The target is a type II toxin-antitoxin system RelE/ParE family toxin from Bacteroidales.

Target sequence: MREVLISSSVSNKIDDLKDYLIFELKLSEEAAMRRIDRISDFLTSLHVSVDYPLCRFRKWRLLGYRCAVFEKRWVFAYELFEDGIIVKDMFHVSLLVE

Starting nanobody, numbered sequentially along the chain: QVQLVESGGGLVQAGDSLRLACAASGITISSYSMGWFRQAPGKEREYIARINGKGGIKYYADSVKGRYTISRDNAKNTAYLQMNSLKPEDTANYYCAASSTDLFYTRESEYDYWGQGTQVTVSS

This is the structural model for those sequences.
């Protein structure tokens, strides 16, 4: 089982997403936490999963990043590092226009 | 009653290592996210590391990345912070904290339980 780390960018974006769900979409804290918990479950699956393909976005593909897609909505760009992975960034799929 | 008790702090020289422990009672830490914070004199409390309850996903602040390692031993109900290559700027009170939410927050307000702290002093 390999270690999964997240970057400060991912951590901050998840914080921003929780705020968005509560304050813009008016979800209860409970409902927002359930959405975020599903993201945690998805990232946890990367401990044991077969790696996702290299990202289609040319910049990230050339860096060797892999793109894990969650619920056809979020993309997590990650790279392999010493028997582990580090999730470098996350983006909403609407922001990945190519 | 939930209790978190930090231990392992002390006075060390720059370049030394220390291992902090956070022994928990009243909760089962495998169901909680465990975080470490520190507060240097005259500064705001800084979030430095987290291990989430589900999946053991880890986070480190840039100031400690590569030098500190967070871990837990569920059988001992204890979280650990291994601190290597210590610098005088690491001098602070170190606090462990637990959150019942398995989220990746850096905010103090998201942590339900706090230890009383253990002092780490790094001399040059």
């Amino acid at each position: 089982m390999r270690e999964v780390l997240i970057s400060s960018s991912v951590s901050n974006k998840i914080d921003d997403l929780k705020d968005y769900l509560i304050f813009e979409l008016k979800l209860s804290e409970e409902a927002a936490m359930r959405r975020i918990d599903r993201i945690s479950d998805f990232l946890t699956s990367l401990h044991v999963s077969v790696d996702y393909p290299l990202c289609r976005f040319r910049k990230w593909r050339l860096l060797g990043y892999r793109c894990a897609v969650f619920e056809k909505r979020w993309v997590f760009a990650y790279e392999l590092f010493e028997d582990g992975i580090i999730v470098k960034d996350m983006f909403h799929v609407s922001l990945l226009v190519e | 009653q939930v209790q978190l008790v930090e231990s392992g702090g002390g006075l060390v020289q720059a370049g030394d290592s220390l291992r902090l422990a956070c022994a928990a009672s009243g909760i089962t830490i495998s169901s909680y996210s465990m975080g470490w914070f520190r507060q240097a004199p005259g500064k705001e409390r800084e979030y430095i590391a987290r291990i989430n309850g589900k999946g053991g996903i880890k986070y480190y602040a840039d100031s400690v990345k590569g030098r500190y390692t967070i871990s837990r031993d569920n059988a001992k109900n204890t979280a650990y912070l291994q601190m290597n290559s210590l610098k005088p700027e690491d001098t602070a009170n170190y606090y462990c904290a637990a959150s019942s939410t398995d989220l990746f927050y850096t905010r103090e307000s998201e942590y339900d339980y706090w230890g009383q702290g253990t002092q780490v002093t790094v001399s040059s």

All structures here are computed models, and every binding outcome is a prediction drawn from them rather than a measurement.

## Mutant 1: positions 102, 103 and 105

In CDR3, changing D to N at position 102, L to S at 103 and Y to F at 105 is predicted to be beneficial. Y105 lay against target D15 and K18, hydrogen-bonding to the latter. F105 gives up that bond but also reaches target I14, M33 and I36, nonpolar neighbors that plausibly suit a ring with no hydroxyl. The smaller S103 largely withdraws from target K18, M33 and I36, while position 102 still only grazes target D37 and S40. This mutant becomes the running best.

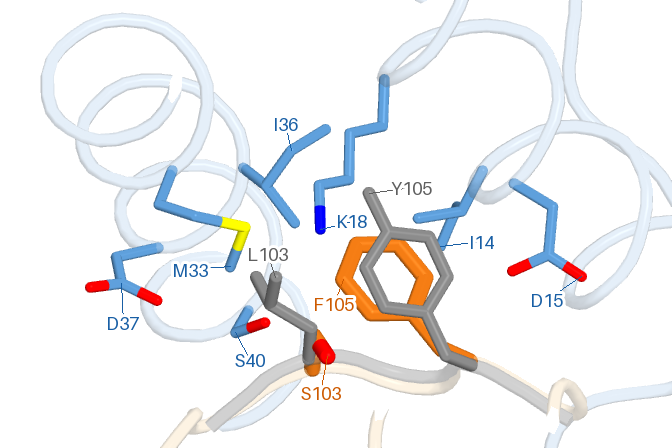
Y to F at 105 and L to S at 103 near target I14, K18, M33 and I36, with old side chains gray, new ones orange and target residues blue. These views use one predicted model apiece and draw its polar contacts as dashes; the text follows the consensus of the predictions, so the two can differ.

## Mutant 2: positions 53 and 55

With G to A at position 53 and G to N at 55, both in CDR2, predicted binding is much weaker. G53 had no consistent contact, whereas the G55 backbone hydrogen-bonded to target H47. The mutant cannot be placed reliably on the target. Glycine permits unusual backbone angles, so loop strain is possible, but unconfirmed.

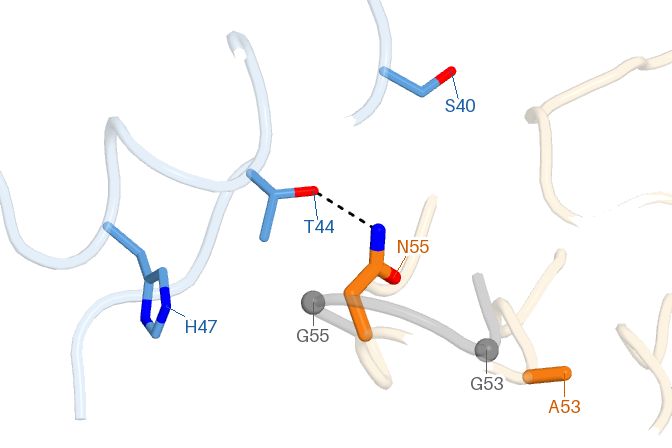
G to N at 55 and G to A at 53, with target S40, T44 and H47.

## Mutant 3: positions 57 and 105

Predicted affinity is lower after I to M at position 57 and F to E at 105. M57 still touches target V4 and L43, exchanging T44 for I6 and S40. E105 forms a salt bridge with target K18, but abandons I14, M33 and I36 and brings a negative charge close to D15. Lost packing and repulsion may outweigh the new bridge.

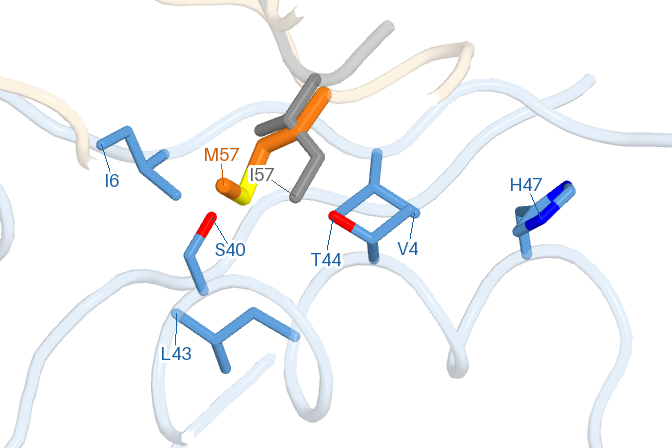
I to M at 57, with target V4, I6, S40, L43 and T44.

## Mutant 4: positions 58 and 59

The CDR2 pair K to R at position 58 and Y to K at 59 is predicted to be strongly deleterious. K58 formed a salt bridge with target E3 and paired its backbone with V4 and I6, as neighboring β-strands do. Y59 rested on target I6, S7 and S8. Arginine preserves the charge and lysine removes the ring, but with no dependable model of the complex, neither can be singled out.

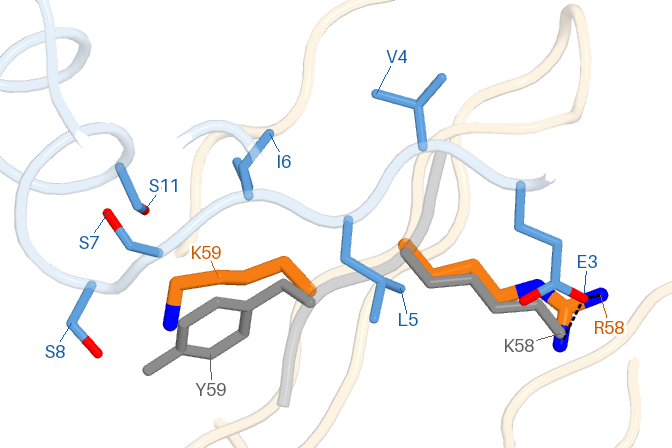
K to R at 58 and Y to K at 59, along target E3 to S8.

## Mutant 5: positions 56 and 104

Introducing G to Y at position 56 and F to Y at 104 gives weaker predicted binding. G56 only brushed target H47; Y56 lies against M1 and H47 and adds a backbone bond to V4, while binder G55 loses its bond to H47. Y104 retains target I6, S40 and L43 and gains a backbone bond to S11, but loses I14. Its hydroxyl may suit this largely nonpolar site poorly.

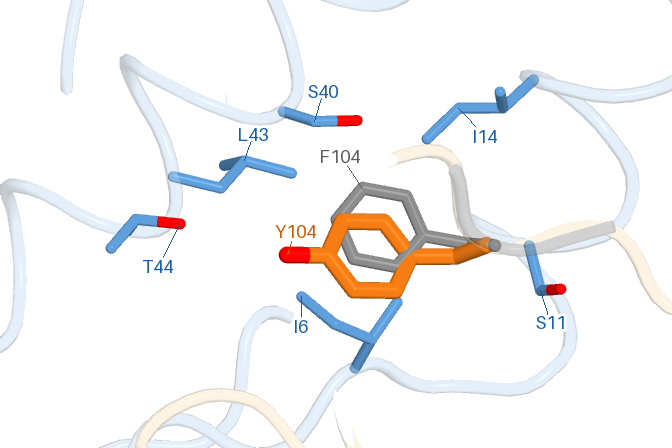
F to Y at 104, with target I6, S11, I14, S40 and L43.

## Mutant 6: positions 58 and 59

Predicted affinity falls with K to Y at position 58 and Y to V at 59. Tyrosine cannot replace the salt bridge to target E3, and valine offers less surface to target I6, S7 and S8. Either could matter, although the modelled placement is too uncertain to tell.

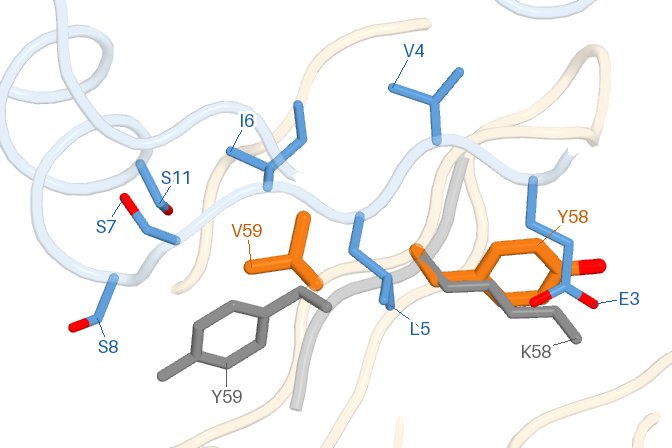
K to Y at 58 and Y to V at 59, beside target E3, V4, I6, S7 and S8.

## Mutant 7: positions 54, 56 and 57

Combining K to H at position 54, G to A at 56 and I to N at 57 makes predicted binding far weaker. No credible binding geometry emerges. Mostly uncharged histidine would be a poor substitute in the salt bridge from K54 to target D41, and polar asparagine may fit badly where I57 met target V4, L43 and T44.

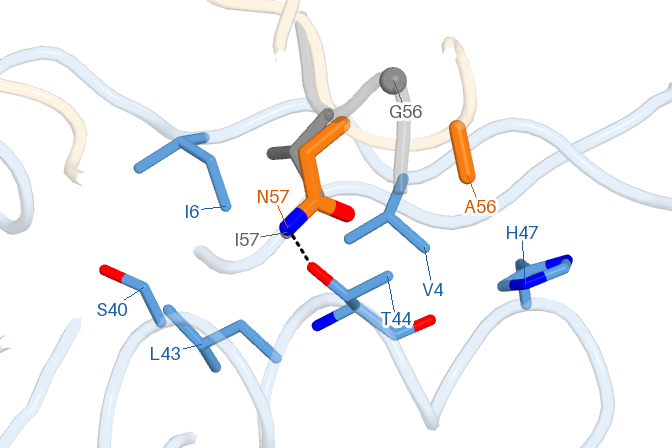
I to N at 57 and G to A at 56, with target V4, L43, T44 and H47.

## Mutant 8: positions 56, 104 and 107

A large drop in predicted affinity follows G to P at position 56, F to I at 104 and R to T at 107. The new contacts are uncertain, but each mutation carries a chemical risk. Proline constrains the CDR2 backbone, isoleucine lacks the ring that lay among target I6, I14, S40 and L43, and threonine cannot form the salt bridge R107 made with target D19.

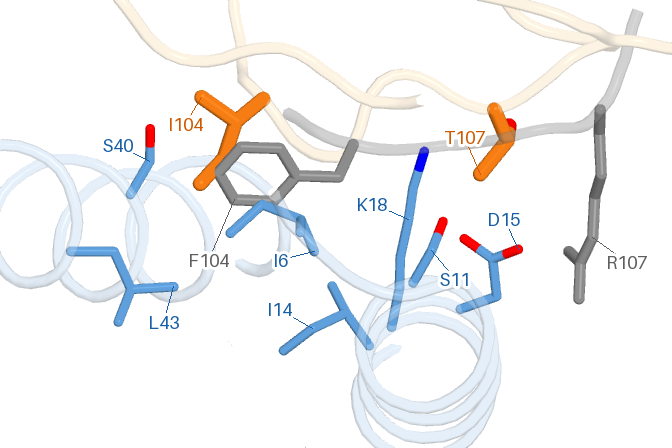
F to I at 104 and R to T at 107, with target I6, I14, D15, K18 and L43.

## Mutant 9: positions 57 and 104

Together, I to F at position 57 and F to L at 104 are predicted to be highly deleterious. Both original side chains touched target L43, and both replacements remain hydrophobic. Shape may therefore matter as well as nonpolar character, though the complex is too poorly defined to show a clash or a gap.

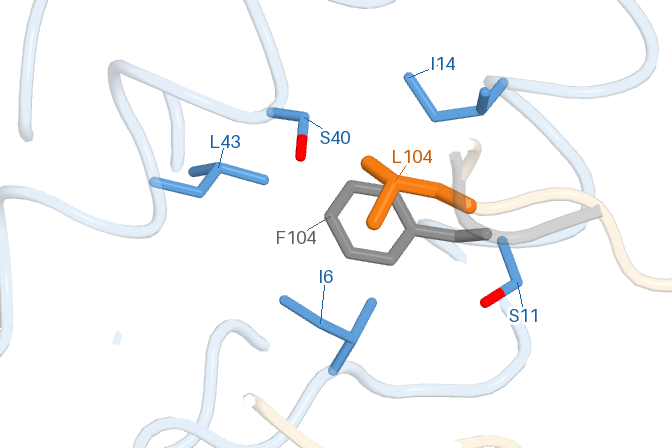
F to L at 104, with target I6, I14, S40 and L43.

## Mutant 10: positions 105 and 106

For F back to Y at position 105 with T to L at 106, predicted binding is weaker. Y105 keeps only target D15, losing I14, K18, M33 and I36. L106 has no hydroxyl to continue the hydrogen bond from T106 to target D15 and finds no lasting contact. Both losses are plausible causes.

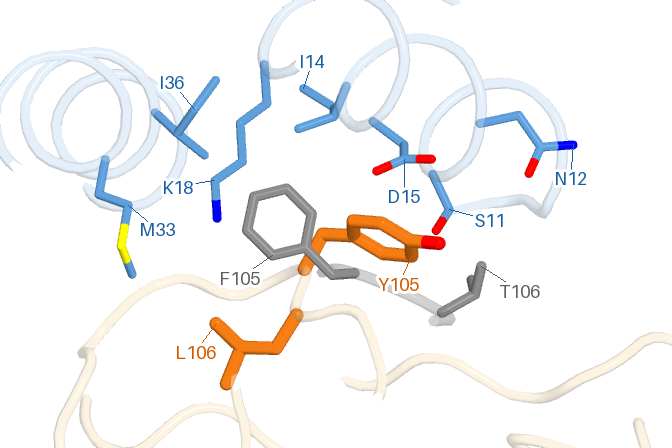
F to Y at 105 and T to L at 106, with target I14, D15, K18, M33 and I36.

## Mutant 11: positions 29 and 102

Pairing I to F at position 29, in CDR1, with N back to D at 102 is predicted to be deleterious. Position 29 stays off the target. D102 gains a backbone bond to target S40 but restores a negative charge near D37, a possible cost. In CDR2, G56 gains a backbone bond to target V4 as G55 loses its bond to H47.

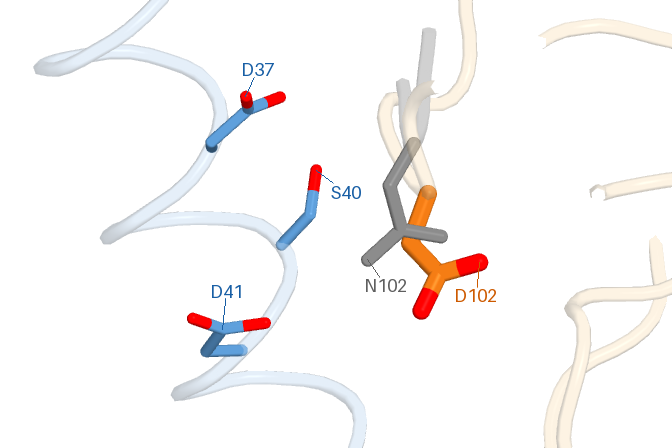
N to D at 102, with target D37, S40 and D41.

## Mutant 12: positions 55, 104 and 107

Predicted affinity is lower for G to D at position 55, F to Y at 104 and R to Y at 107. The mutations remove a flexible glycine beside target H47, add a hydroxyl near target I6 and L43, and take away the charge that paired with target D19. The binder's position is unresolved, so these remain candidate explanations.

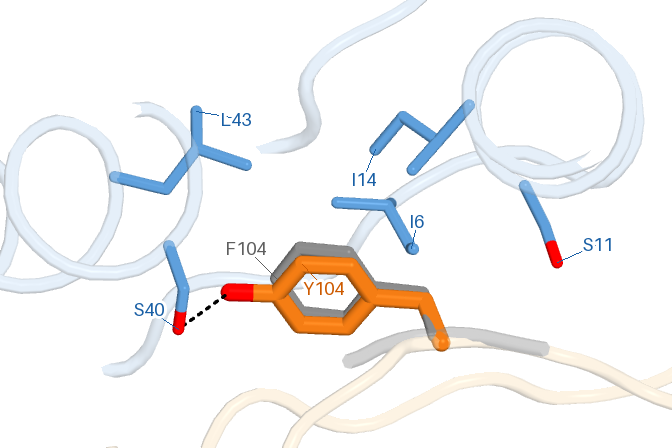
F to Y at 104, with target I6, S11, I14 and L43.

## Mutant 13: positions 58, 102 and 107

The combination of K to W at position 58, N to K at 102 and R to W at 107 sharply weakens predicted binding. Bulky, neutral tryptophans replace the partners of target E3 and D19. K102 could in principle attract target D37, but no trustworthy arrangement is found in which to check this.

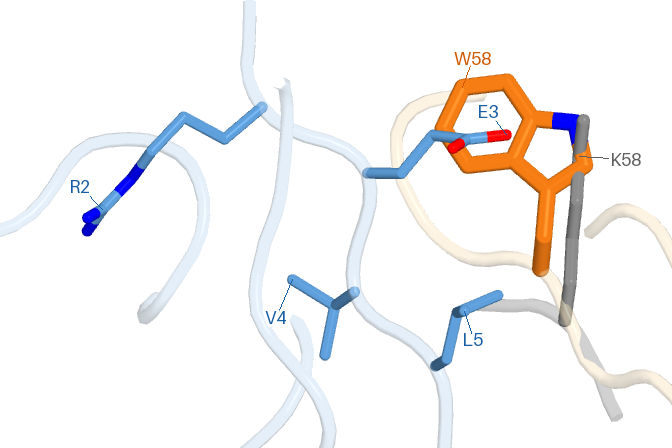
K to W at 58, with target R2, E3, V4 and L5.

## Mutant 14: positions 106 and 110

Two CDR3 mutations, T to S at position 106 and E to D at 110, raise predicted affinity. S106 keeps the hydroxyl bond to target D15 and adds one through its backbone. The shorter D110 preserves the salt bridge to target K18, with its nearby like charge now target D15 instead of E29. The extra hydrogen bond may account for the gain. Both mutations join the running best.

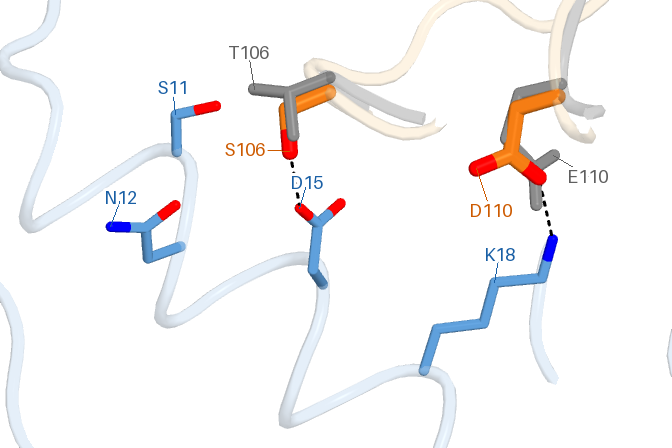
T to S at 106 and E to D at 110, with target D15 and K18.

## Mutant 15: positions 52 and 105

The effect of N to S at position 52 and F to L at 105 is predicted to be roughly neutral. Neither residue at 52 engages the target consistently. L105 retains target I14, D15, K18 and M33 but loses I36, suggesting that this patch accepts a nonaromatic hydrophobic side chain. The running best stays unchanged.

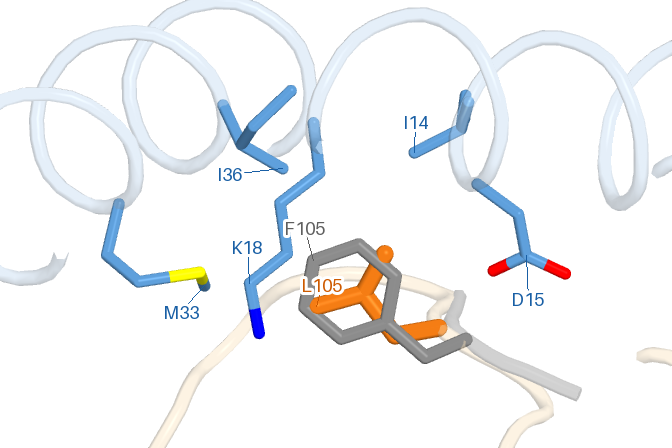
F to L at 105, with target I14, D15, K18, M33 and I36.

## Mutant 16: positions 56 and 57

Predicted binding is stronger with G to S at position 56 and I to L at 57. Where G56 had no stable contact, S56 rests against target H47 and bonds backbone to backbone with V4, extending the strand pairing. L57 keeps target V4 but loses L43 and T44.

Farther away, binder T101 and S103 gain hydrogen bonds to target D37 and S40, respectively. Binder K54, G55 and F104 lose their respective contacts with target D41, H47 and I14. The benefit may thus reflect a resettling of the whole interface. This pair is carried forward.

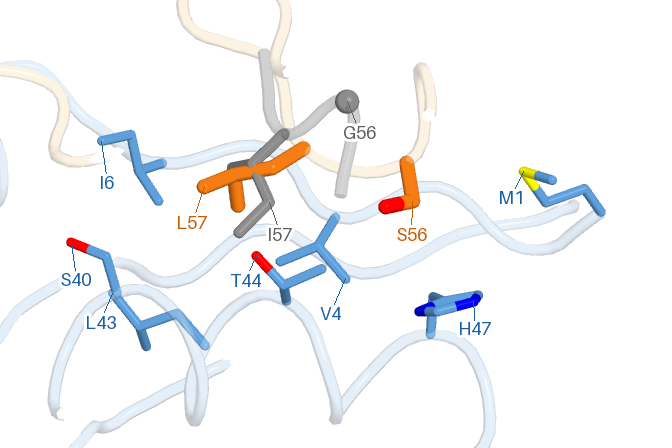
I to L at 57 and G to S at 56, with target V4, L43, T44 and H47.

## Mutant 17: positions 29 and 53

Changing I to L at position 29 and G to S at 53 is predicted to be beneficial. Neither position holds a contact with the target before or after, so contacts do not explain the result; an effect on loop shape is possible. Both mutations enter the running best, which shows that position 53 need not be glycine.

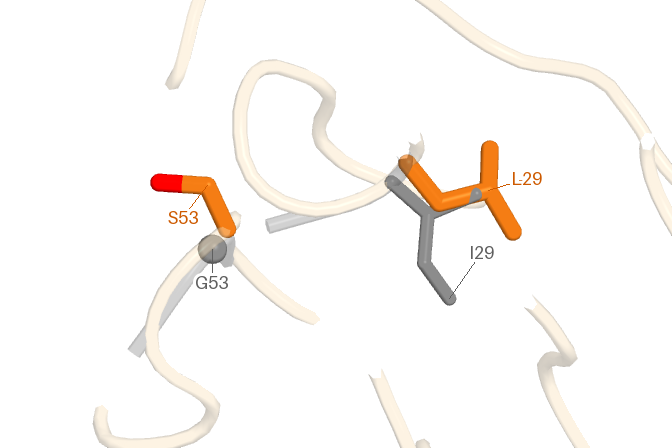
I to L at 29 and G to S at 53, with no target residue near enough to draw.

## Mutant 18: positions 56 and 104

S to N at position 56 with F to Q at 104 yields lower predicted affinity. N56 keeps the backbone bond to target V4 and now hydrogen-bonds to H47. Q104 still touches target I6 but loses the backbone bond to S11, and its polar amide may be a poor replacement for the ring. New hydrogen bonds elsewhere, including binder D62 to target S8, do not make up the difference.

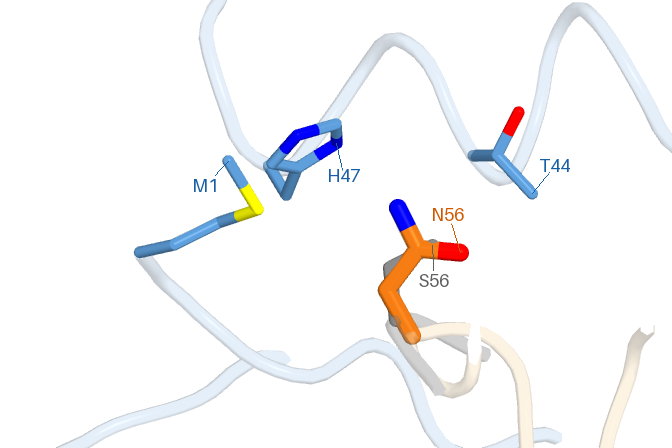
S to N at 56, with target M1, T44 and H47.

## Mutant 19: positions 58, 102 and 106

With K to R at position 58, N to S at 102 and S to E at 106, predicted affinity is much lower. The docking is unreliable, leaving the cause open. E106 would put a negative charge where serine bonded to target D15, and the larger R58 might disturb the pairing with target E3, V4 and I6. N102 had only skimmed target S40.

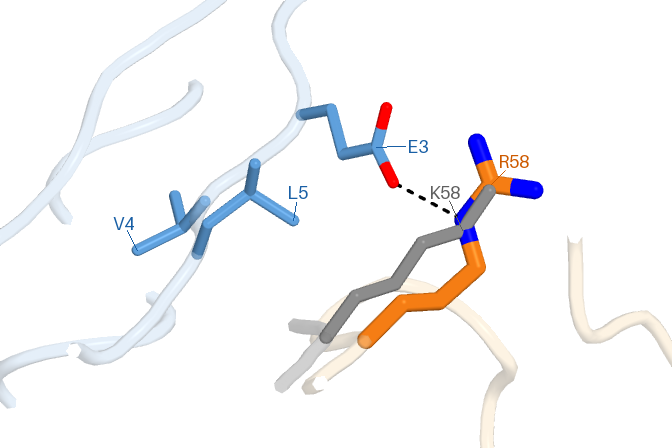
K to R at 58, with target E3, V4 and L5.

## What the target wants

The best design overall is mutant 17, which accumulates the mutations of mutants 1, 14, 16 and 17. Its interface is modelled with confidence, and its predicted binding is far stronger than that of the starting nanobody.

Final sequence: QVQLVESGGGLVQAGDSLRLACAASGITLSSYSMGWFRQAPGKEREYIARINSKGSLKYYADSVKGRYTISRDNAKNTAYLQMNSLKPEDTANYYCAASSTNSFFSRESDYDYWGQGTQVTVSS

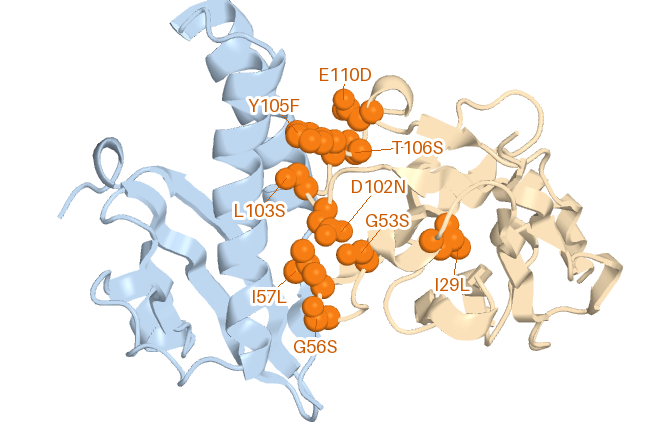
The final complex, with the target pale blue, the binder pale orange and side chains that differ from the start as orange spheres.

Along the target's strand, the predictions favor backbone pairing from binder positions 56 and 58. A small serine at 56 and a branched aliphatic residue at 57 suit the region around target V4, L43 and H47. Binder K58 supplies a positive charge for target E3, while Y59 covers target I6 to S8 and S11, and framework Y60 covers target L5.

Against the target's helices, the predictions favor phenylalanine at binder 104, beside target I6, and phenylalanine or leucine at 105, over target I14, K18 and M33. Small hydroxyl-bearing residues at 101, 103 and 106 bond to target D37, S40 and D15, with neutral asparagine retained at 102. Binder R107 and D110 complement target D19 and K18.

The predictions disfavor polar groups at 104 or 105, loss of the hydroxyl at 106, and replacement of G55, K58, Y59, F104 or R107. Since every mutant changes several positions, these preferences are inferences from combinations rather than isolated effects.